# Designing a nanobody against a mycobacterial polyketide cyclase

The target, polyketide cyclase from Mycobacterium: MILTADRQIAASPAAVWELLVDLDAWPKWGPTIRGARLDEPHTELGLHATGMVQTSLLVSAPFEVTEFDPGRSWAWKVAGVPATRHRVDPVGDGARVSMSVPWWAAPYLTVCSIAVRRIDAMLTGA

The starting nanobody, numbered sequentially along its chain: QVQLQESGGGLVQAGGSLRLSCAASGSILSTNPTGWYRQAPGKQREFVAISYRDFIVYAGSVKGRFTISRDNAKNTVYLQMNSLEPEDTAVYYCNVILDKRQYWGQGTQVTVSA

Predicted starting complex, target first:
Amino acid sequence: MILTADRQIAASPAAVWELLVDLDAWPKWGPTIRGARLDEPHTELGLHATGMVQTSLLVSAPFEVTEFDPGRSWAWKVAGVPATRHRVDPVGDGARVSMSVPWWAAPYLTVCSIAVRRIDAMLTGA
Amino acid sequence: QVQLQESGGGLVQAGGSLRLSCAASGSILSTNPTGWYRQAPGKQREFVAISYRDFIVYAGSVKGRFTISRDNAKNTVYLQMNSLEPEDTAVYYCNVILDKRQYWGQGTQVTVSA
């Protein structure tokens, strides 16, 4: 069972996608993220890319990208545990952004709801 | 009625620079999310950059080479394009998001020769 937070955004799917894959943007929309960094030699997010994510609780954790469909979706594990799946779909002239978690991570869905609202605000002023 | 007018396109050699401008009536570019898209022949329109308040997003293919900026006094948004490559050849479109709707200009042609 997968739980999903989503939001329709009046901006191109590509603009949403760039926010999802730009590690420097993650702290701007991700309320639990202070920063993130890819391990060398990775220069961009991609399948099996690894790095470190710094959480709002001053804890750093390793991550690995476990799914990557360019322009559409990606997912990861953090500290070895399956974490969020990020997706963007075209809807008319705009997009729908979705963030999903396993059912046992249901409390994190609130964080995902905040994240998709922040992405909308960043791109459209909503 | 929203009307956007791009200018500044042209022919430039690889490695060169161009500055595109987008003008609109009123203050709609200074108070709303604005950006640039491009469409090469035979390809779909692709995102280049968007700016709103203190936030800017660039497509990965243009980061470090293109800069979006604005002049609020002139109600104008710019795209400074440096280190141009033949792959940057396209029609470039200005875009604004107003009341949850996207609005587009007519486009300006940029051609980068090898």
């Amino acid at each position: 069972m997968i739980l999903t937070a989503d939001r329709q955004i009046a901006a191109s799917p590509a603009a949403v996608w760039e926010l999802l894959v730009d590690l420097d943007a993650w702290p701007k929309w991700g309320p639990t993220i202070r920063g993130a960094r890819l391990d060398e030699p990775h220069t961009e997010l991609g399948l099996h890319a690894t790095g470190m994510v710094q959480t709002s609780l001053l804890v750093s954790a390793p991550f690995e990208v476990t799914e990557f469909d360019p322009g559409r979706s990606w997912a990861w594990k953090v500290a070895g545990v399956p974490a969020t799946r990020h997706r963007v779909d075209p809807v008319g002239d705009g997009a729908r952004v979705s963030m999903s978690v396993p059912w046992w991570a249901a409390p994190y869905l609130t964080v995902c709801s905040i994240a998709v609202r922040r992405i909308d605000a960043m791109l459209t002023g909503a | 009625q929203v009307q956007l007018q791009e200018s500044g396109g042209g022919l430039v050699q690889a490695g060169g620079s161009l500055r595109l401008s987008c003008a609109a009536s009123g203050s709609i570019l200074s108070t709303n999310p604005t950006g640039w898209y491009r469409q090469a022949p035979g390809k779909q329109r692709e995102f280049v950059a968007i700016s709103y308040r203190d936030f800017i997003v660039y497509a990965g293919s243009v980061k470090g080479r293109f800069t979006i900026s604005r002049d609020n006094a002139k109600n104008t948004v710019y795209l400074q394009m440096n280190s141009l490559e033949p792959e940057d050849t396209a029609v470039y479109y200005c875009n604004v998001i107003l009341d949850k709707r996207q609005y587009w200009g007519q486009g300006t042609q940029v051609t980068v020769s090898a």

Every structure and every effect on binding described here is predicted by computation, not measured.

## Round 1

The binder's Ile97, in CDR3, rests against target Ala11 and Thr124, while its Lys100 grazes target Ala10. What do I97N and K100R do together?

The modelled interface improves, and the pair enters the baseline, the best design so far. Binder Asn97 keeps the Thr124 contact, and Arg100 lies near the target's similarly charged Arg7. Binder Pro33 and Tyr52 gain contacts with target Gly125 and Met122, respectively. That packing may explain the benefit, but neither replacement can be credited alone.

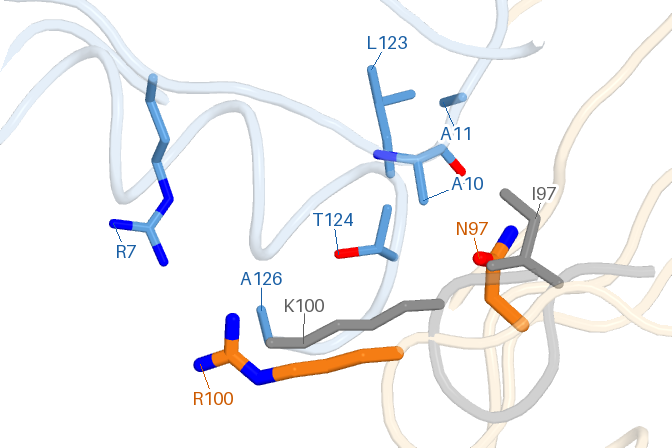
I97N and K100R, with old side chains in gray, new ones in orange and target residues, including Arg7, Ala11 and Thr124, in blue. Only one of the repeated predictions is pictured each time, with dashes for its possible hydrogen bonds; only those that persist from model to model count as bonds in the text.

## Round 2

Phe55, in the binder's CDR2, lies against target Leu19 and Met122. How does F55E fare?

It underperforms badly in silico, and the binder cannot be placed reliably on the target. A charged carboxylate is probably a poor substitute for a ring covering two hydrophobic side chains.

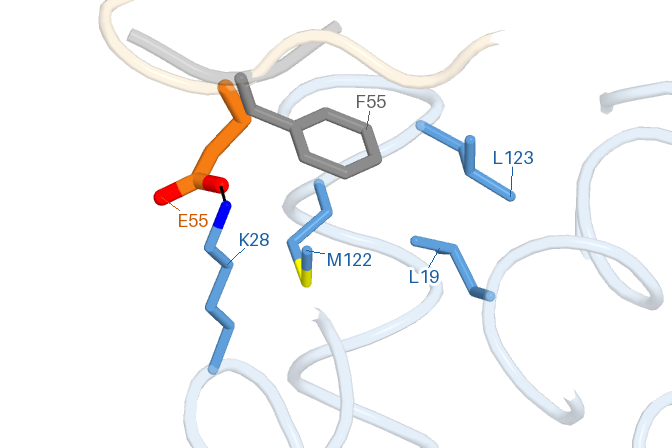
F55E beside target Leu19, Lys28 and Met122.

## Round 3

The binder's Ile50, in CDR2, only brushes target Ala15 and Leu123. What follows from I50F?

Predicted binding is about the same, so Ile50 stays. The ring meets target Met122 and Leu123, and polar contacts form elsewhere, but binder Val57 and Gly60 lose their hold on target Glu18. Gains and losses appear to cancel.

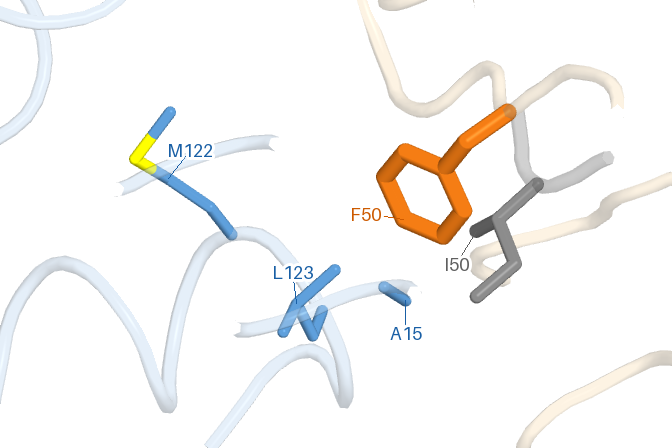
I50F with target Ala15, Met122 and Leu123.

## Round 4

Pro33, in the binder's CDR1, nestles against target Leu123, Thr124 and Gly125. What happens with P33F?

The modelled interface deteriorates sharply, leaving no dependable binding arrangement. Proline is compact and restrains the backbone, so phenylalanine may crowd the end of the target helix or alter the binder's loop.

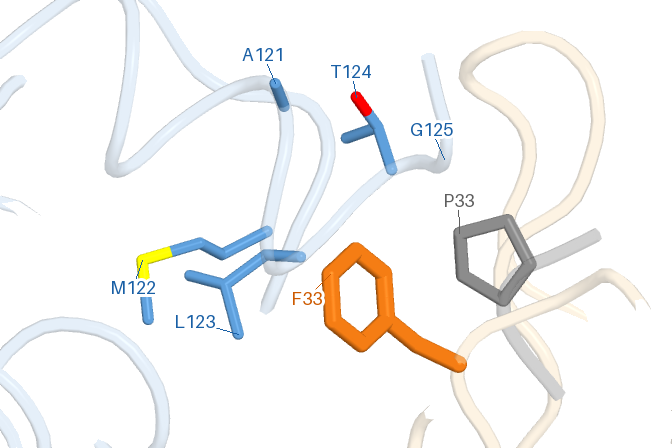
P33F near target Leu123, Thr124 and Gly125.

## Round 5

In CDR2, binder Ile50 lightly contacts target Ala15 and Leu123, and binder Tyr58 skims target Glu18. What is the effect of I50L with Y58R?

The variant is roughly level with the baseline in silico, and neither replacement is kept. Leu50 settles against target Leu123, while Arg58 remains marginal to Glu18. An opposite charge nearby does not guarantee a salt bridge.

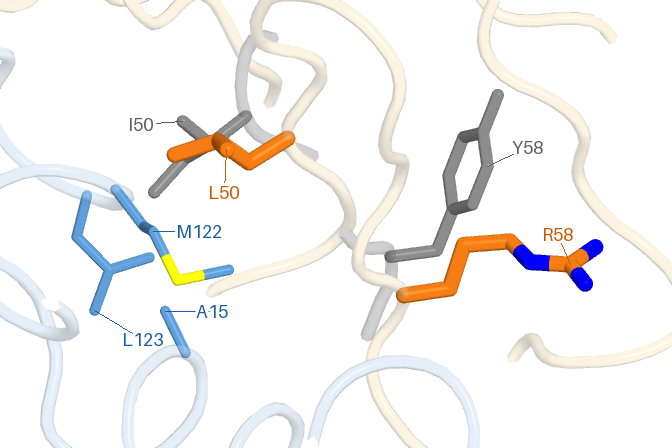
I50L and Y58R, shown with target Ala15, Met122 and Leu123.

## Round 6

The binder's Val57, in CDR2, sits against target Glu18. How does V57L compare?

It strongly outperforms the baseline in silico and is carried forward. Leu57 spans target Glu18, Leu19 and Asp22, suggesting that its extra reach fills this helix-end surface better. Elsewhere, binder Lys63 gains a salt bridge to target Asp24, and binder Asn97 a hydrogen bond to the backbone of target Ala10.

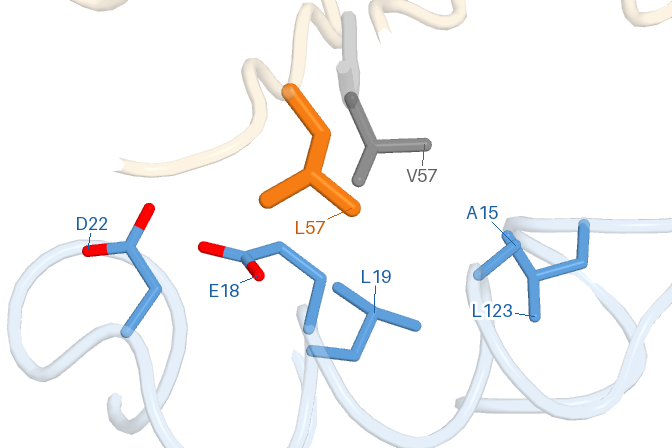
V57L alongside target Glu18, Leu19 and Asp22.

## Round 7

Tyr52, in the binder's CDR2, now leans on target Gly125. What does Y52I do?

It is predicted to impair binding and is set aside. Ile52 takes up target Met122, while binder Phe55 loses that contact and binder Pro33 leaves target Thr124. A new salt bridge from binder Asp54 to target Lys28 apparently cannot compensate for the rearranged packing.

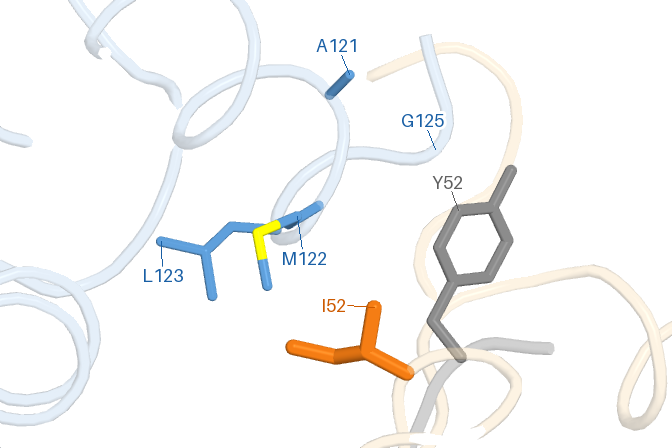
Y52I with target Met122, Leu123 and Gly125.

## Round 8

In the current baseline, the binder's Arg100 forms a salt bridge with target Asp120 while lying near target Arg7. What comes of R100W?

Predicted binding suffers greatly, and no trustworthy complex emerges. Tryptophan removes a possible repulsion from Arg7, but losing the attraction to Asp120 probably matters more.

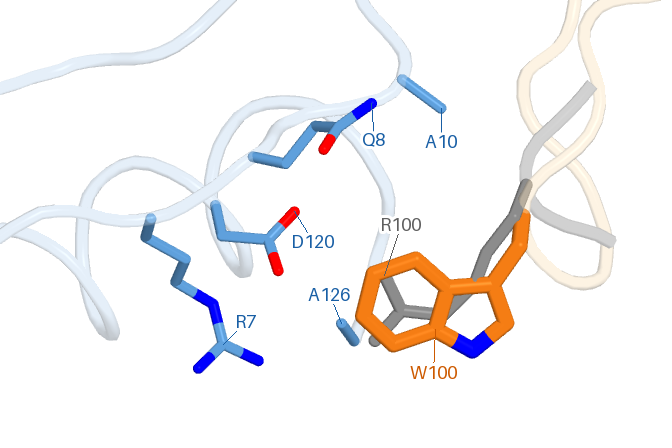
R100W near target Arg7, Asp120 and Ala126.

## Round 9

Binder Phe55 contacts target Leu19, Lys28 and Met122, and binder Leu57 covers target Glu18, Leu19 and Asp22. The binder's Ala59 grazes that glutamate, and its Arg100 pairs with target Asp120. How do F55H, L57Y, A59N and R100P fare together?

The combination underperforms severely in silico, with no reliable placement of the binder. It alters two hydrophobic contact residues and removes a salt bridge at once, so the cause cannot be isolated.

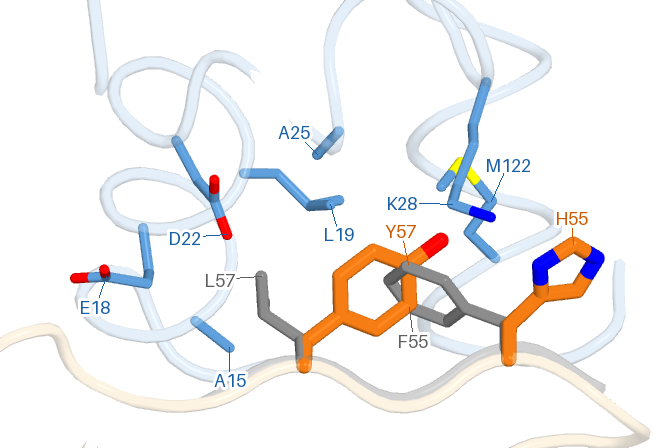
L57Y and F55H, with the variant laid onto the earlier design's pose, near target Glu18, Leu19, Lys28 and Met122.

## Round 10

Binder Arg100 still pairs with target Asp120, close to target Arg7. What does R100Y bring?

The modelled interface deteriorates drastically, and the binder's position becomes uncertain. Tyrosine can donate a hydrogen bond, but it lacks the positive charge that seems to suit Asp120.

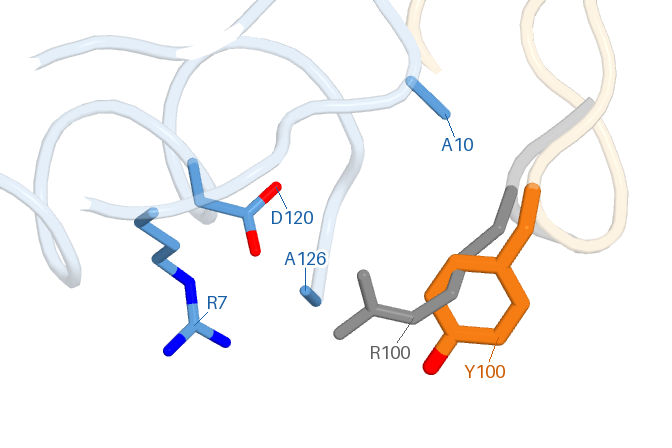
R100Y beside target Arg7, Ala10 and Asp120.

## Round 11

Binder Tyr52 touches target Gly125, and binder Phe55 touches target Leu19, Lys28 and Met122. The binder's Leu98 and Asp99, in CDR3, have no lasting target contact. What results from Y52I, F55L, L98A and D99A?

Together they are predicted to improve binding, and all four join the baseline. The binder shifts, placing Ile52 against target Met122 and Leu55 against target Ala25 and Lys28. Ala98 makes only glancing contact, while Ala99 forms a backbone-to-backbone hydrogen bond with target Gly125.

Binder Asp54 and Lys63 also gain salt bridges to target Lys28 and Glu18, respectively. Smaller side chains may let both loops settle into a better fit, though this round singles out no replacement.

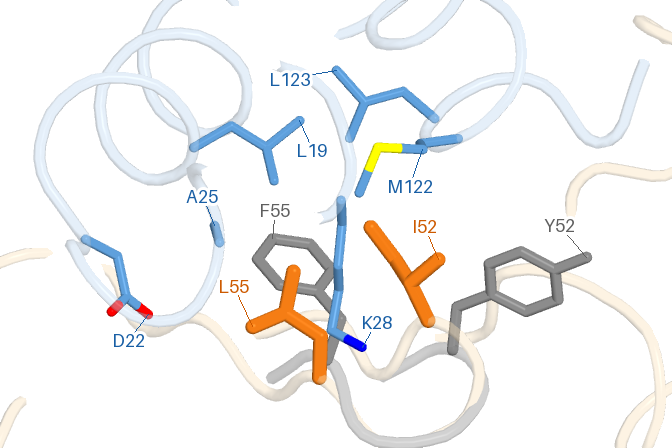
F55L and Y52I, with the old binder laid onto the new pose, near target Ala25, Lys28 and Met122.

## Round 12

Besides pairing with target Asp120, binder Arg100 now rests on target Ala126 and shares a backbone hydrogen bond with target Thr124. How does R100S perform?

It falls far below the baseline in silico. Ser100 keeps the backbone bond but loses the salt bridge and packing, and binder Ala99 and Gln102 lose hydrogen bonds to the target. The arginine side chain may therefore steady the surrounding loop.

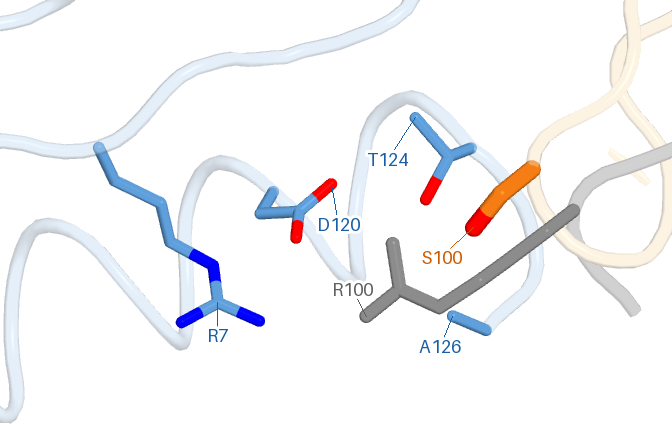
R100S with target Asp120, Thr124 and Ala126.

## Round 13

Binder Tyr58 brushes target Glu18, and the backbone of binder Ala99 bonds to that of target Gly125. What do Y58F and A99P do?

They are predicted to impair binding greatly. Phe58 stays peripheral, while Pro99 touches Gly125 without the hydrogen bond, and binder Arg100 loses its bonds to target Asp120 and Thr124. Proline, rigid and lacking a backbone NH, is the likelier cause, although it is not tested alone.

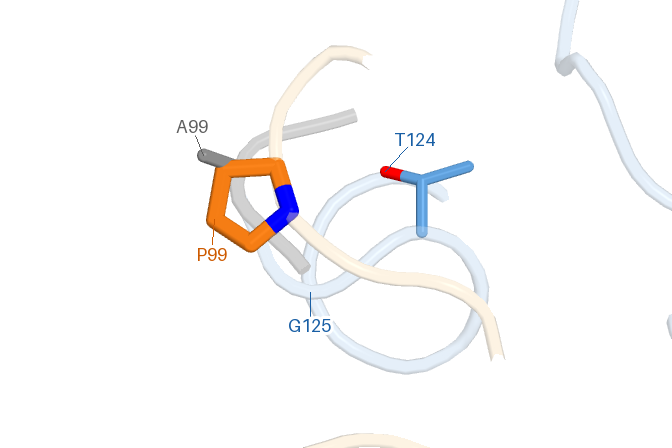
A99P next to target Thr124 and Gly125.

## Round 14

Binder Leu55 meets target Ala25 and Lys28, while binder Leu57 lies across target Glu18, Leu19 and Asp22. What is the outcome of L55T with L57G?

The modelled interface deteriorates markedly. Thr55 hydrogen-bonds to Lys28, but Gly57 retains only a faint contact with Glu18. One polar bond probably cannot repay the lost leucine packing, though the two effects are not separated.

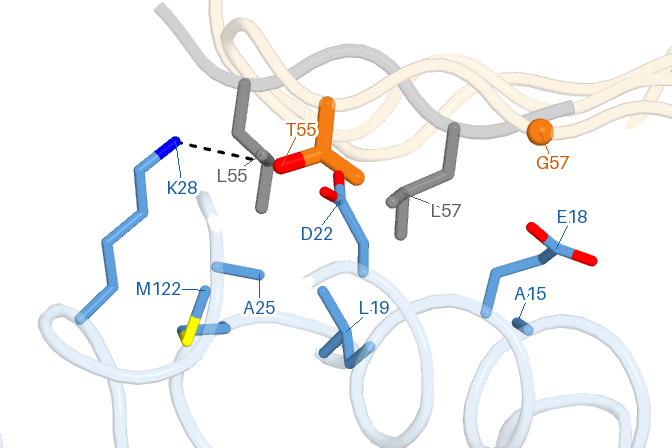
L55T and L57G among target Glu18, Leu19, Asp22, Ala25 and Lys28.

## Round 15

With binder Leu55 still against target Ala25 and Lys28, what does L55E do?

It underperforms by a wide margin in silico. Glu55 scarcely reaches Lys28 and forms no salt bridge, and binder Lys63, Ala99 and Gln102 lose polar contacts. As in round 2, the site seems to prefer nonpolar packing to a negative charge.

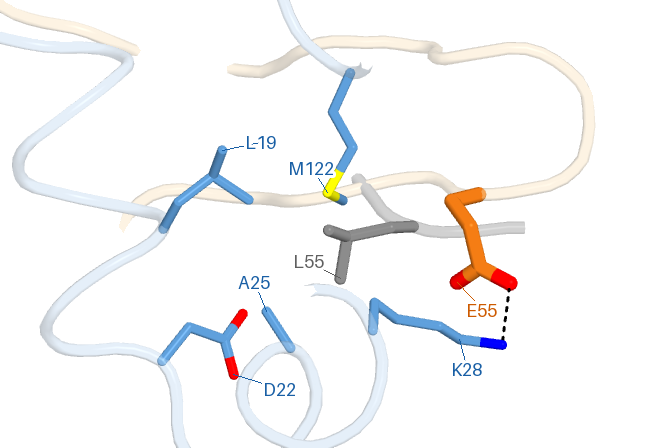
L55E near target Asp22, Ala25 and Lys28.

## Round 16

Binder Ile52 rests on target Met122. What happens when I52Y restores the starting residue?

The modelled interface deteriorates, so isoleucine stays. Tyr52 reaches target Met122 and Gly125, but binder Leu55 trades target Ala25 and Lys28 for Leu19 and Met122, and binder Leu57 loses target Asp22. Round 7 favors tyrosine in a different background, so the preference probably depends on the pose and on neighbors such as binder residue 55.

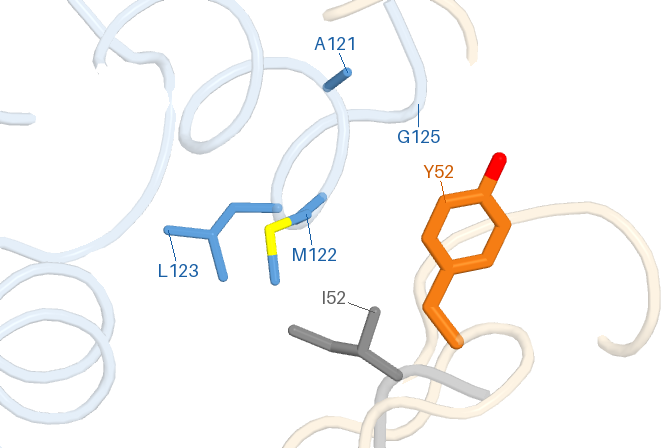
I52Y beside target Met122 and Gly125.

## Round 17

The binder's Asn97 hydrogen-bonds to the backbone of target Leu123 and lies against target Thr124. How does N97G fare?

This replacement is predicted to impair binding. Gly97 only skims target Leu123 through Gly125, and binder Lys63 loses its salt bridge to target Glu18. Asparagine likely helps secure the helix end, whereas glycine offers no side chain and may loosen the loop.

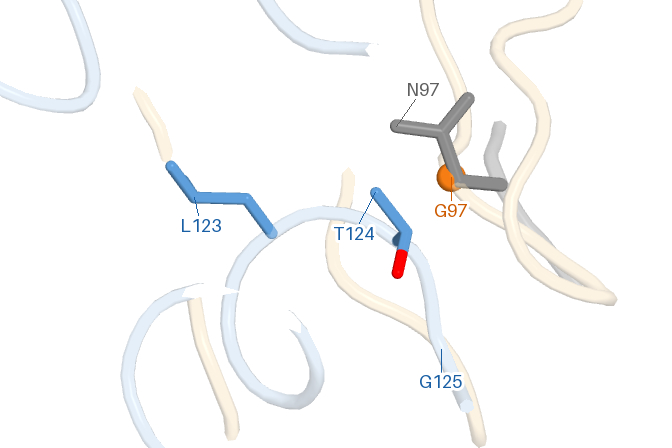
N97G with target Leu123, Thr124 and Gly125.

## Round 18

Binder Arg100 engages target Asp120, Thr124 and Ala126, with target Arg7 nearby. What follows from R100Q?

The variant underperforms heavily in silico. Gln100 makes only slight contact with target Ala10, Thr124 and Ala126, and binder Ala99 loses its bond to target Gly125. A fairly long polar side chain seems insufficient without the charge.

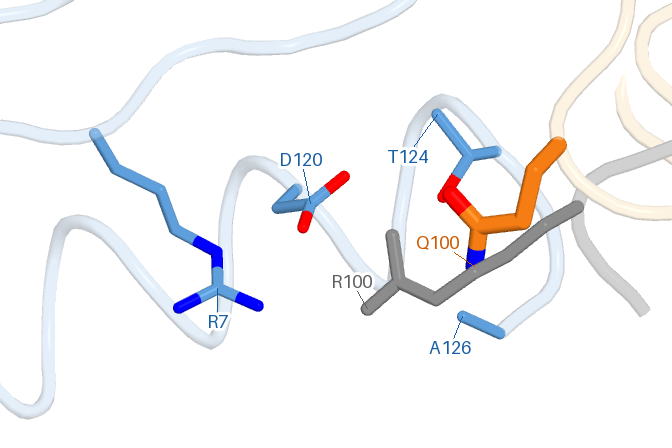
R100Q near target Arg7, Asp120, Thr124 and Ala126.

## Round 19

Ile56, in the binder's CDR2, is only just in contact with target Asp22. What does I56K do?

The modelled interface improves, and the replacement is kept. Lys56 is just as marginal to Asp22, so the contacts do not explain the gain. Longer-range attraction to this acidic part of the target is one possibility.

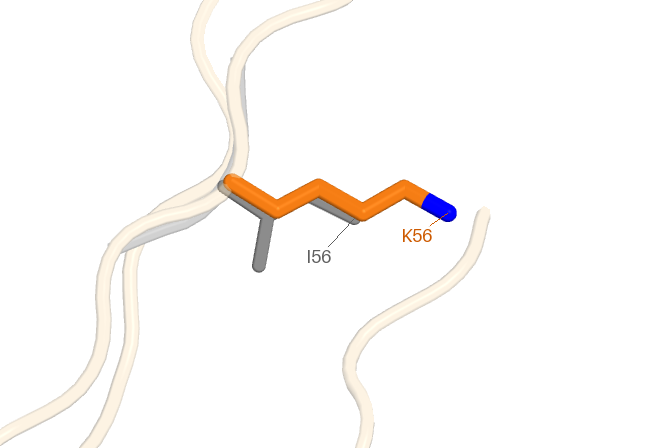
I56K, with no target residue close enough to be drawn.

## The final design and what the target favors

The best design comes from round 19: QVQLQESGGGLVQAGGSLRLSCAASGSILSTNPTGWYRQAPGKQREFVAISIRDLKLYAGSVKGRFTISRDNAKNTVYLQMNSLEPEDTAVYYCNVNAARRQYWGQGTQVTVSA

It carries Y52I, F55L, I56K, V57L, I97N, L98A, D99A and K100R. It far outperforms the starting nanobody in silico, and its interface is predicted with confidence.

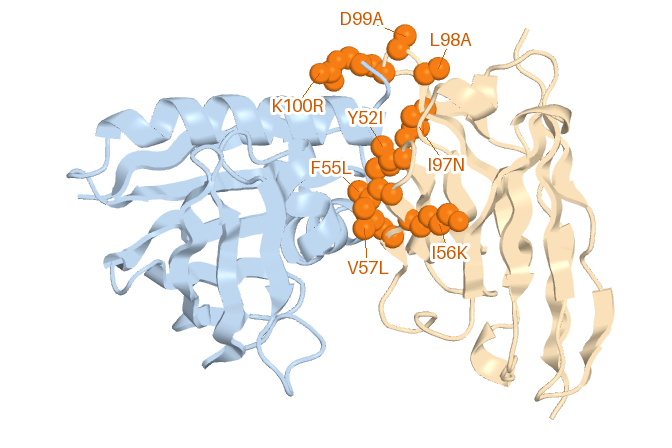
The whole final complex, with the target in pale blue, the binder in pale orange and side chains that differ from the start as orange spheres.

In the binder's CDR2, the predictions favor medium-sized aliphatic side chains. Leu57, across target Glu18, Leu19 and Asp22, gives the clearest single gain. Leu55 finishes against target Asp24 and Ala25, and Ile52 against target Met122, although isoleucine is preferred only alongside the other round 11 replacements. Around this packing, binder Asp54 and Lys63 pair with target Lys28 and Glu18, and lysine is favored over isoleucine at binder position 56.

In CDR3, the predictions favor arginine at 100 to pair with target Asp120, despite the nearby target Arg7. They also favor a loop that hydrogen-bonds to the target's backbone: binder Asn97, Ala99, Arg100 and Gln102 bond to target Leu123, Gly125, Thr124 and Ala10, respectively. The binder's compact Pro33 fits against target Leu123 and Gly125, while its framework residues Tyr37 and Phe47, never varied, cover target Ser12, Ala14 and Ala15.

On the binder, the predictions argue against glutamate at 55, phenylalanine at 33, glycine at 97 and uncharged replacements at 100. Glycine at 57 and proline at 99 also look unfavorable, though each is tested only together with another replacement.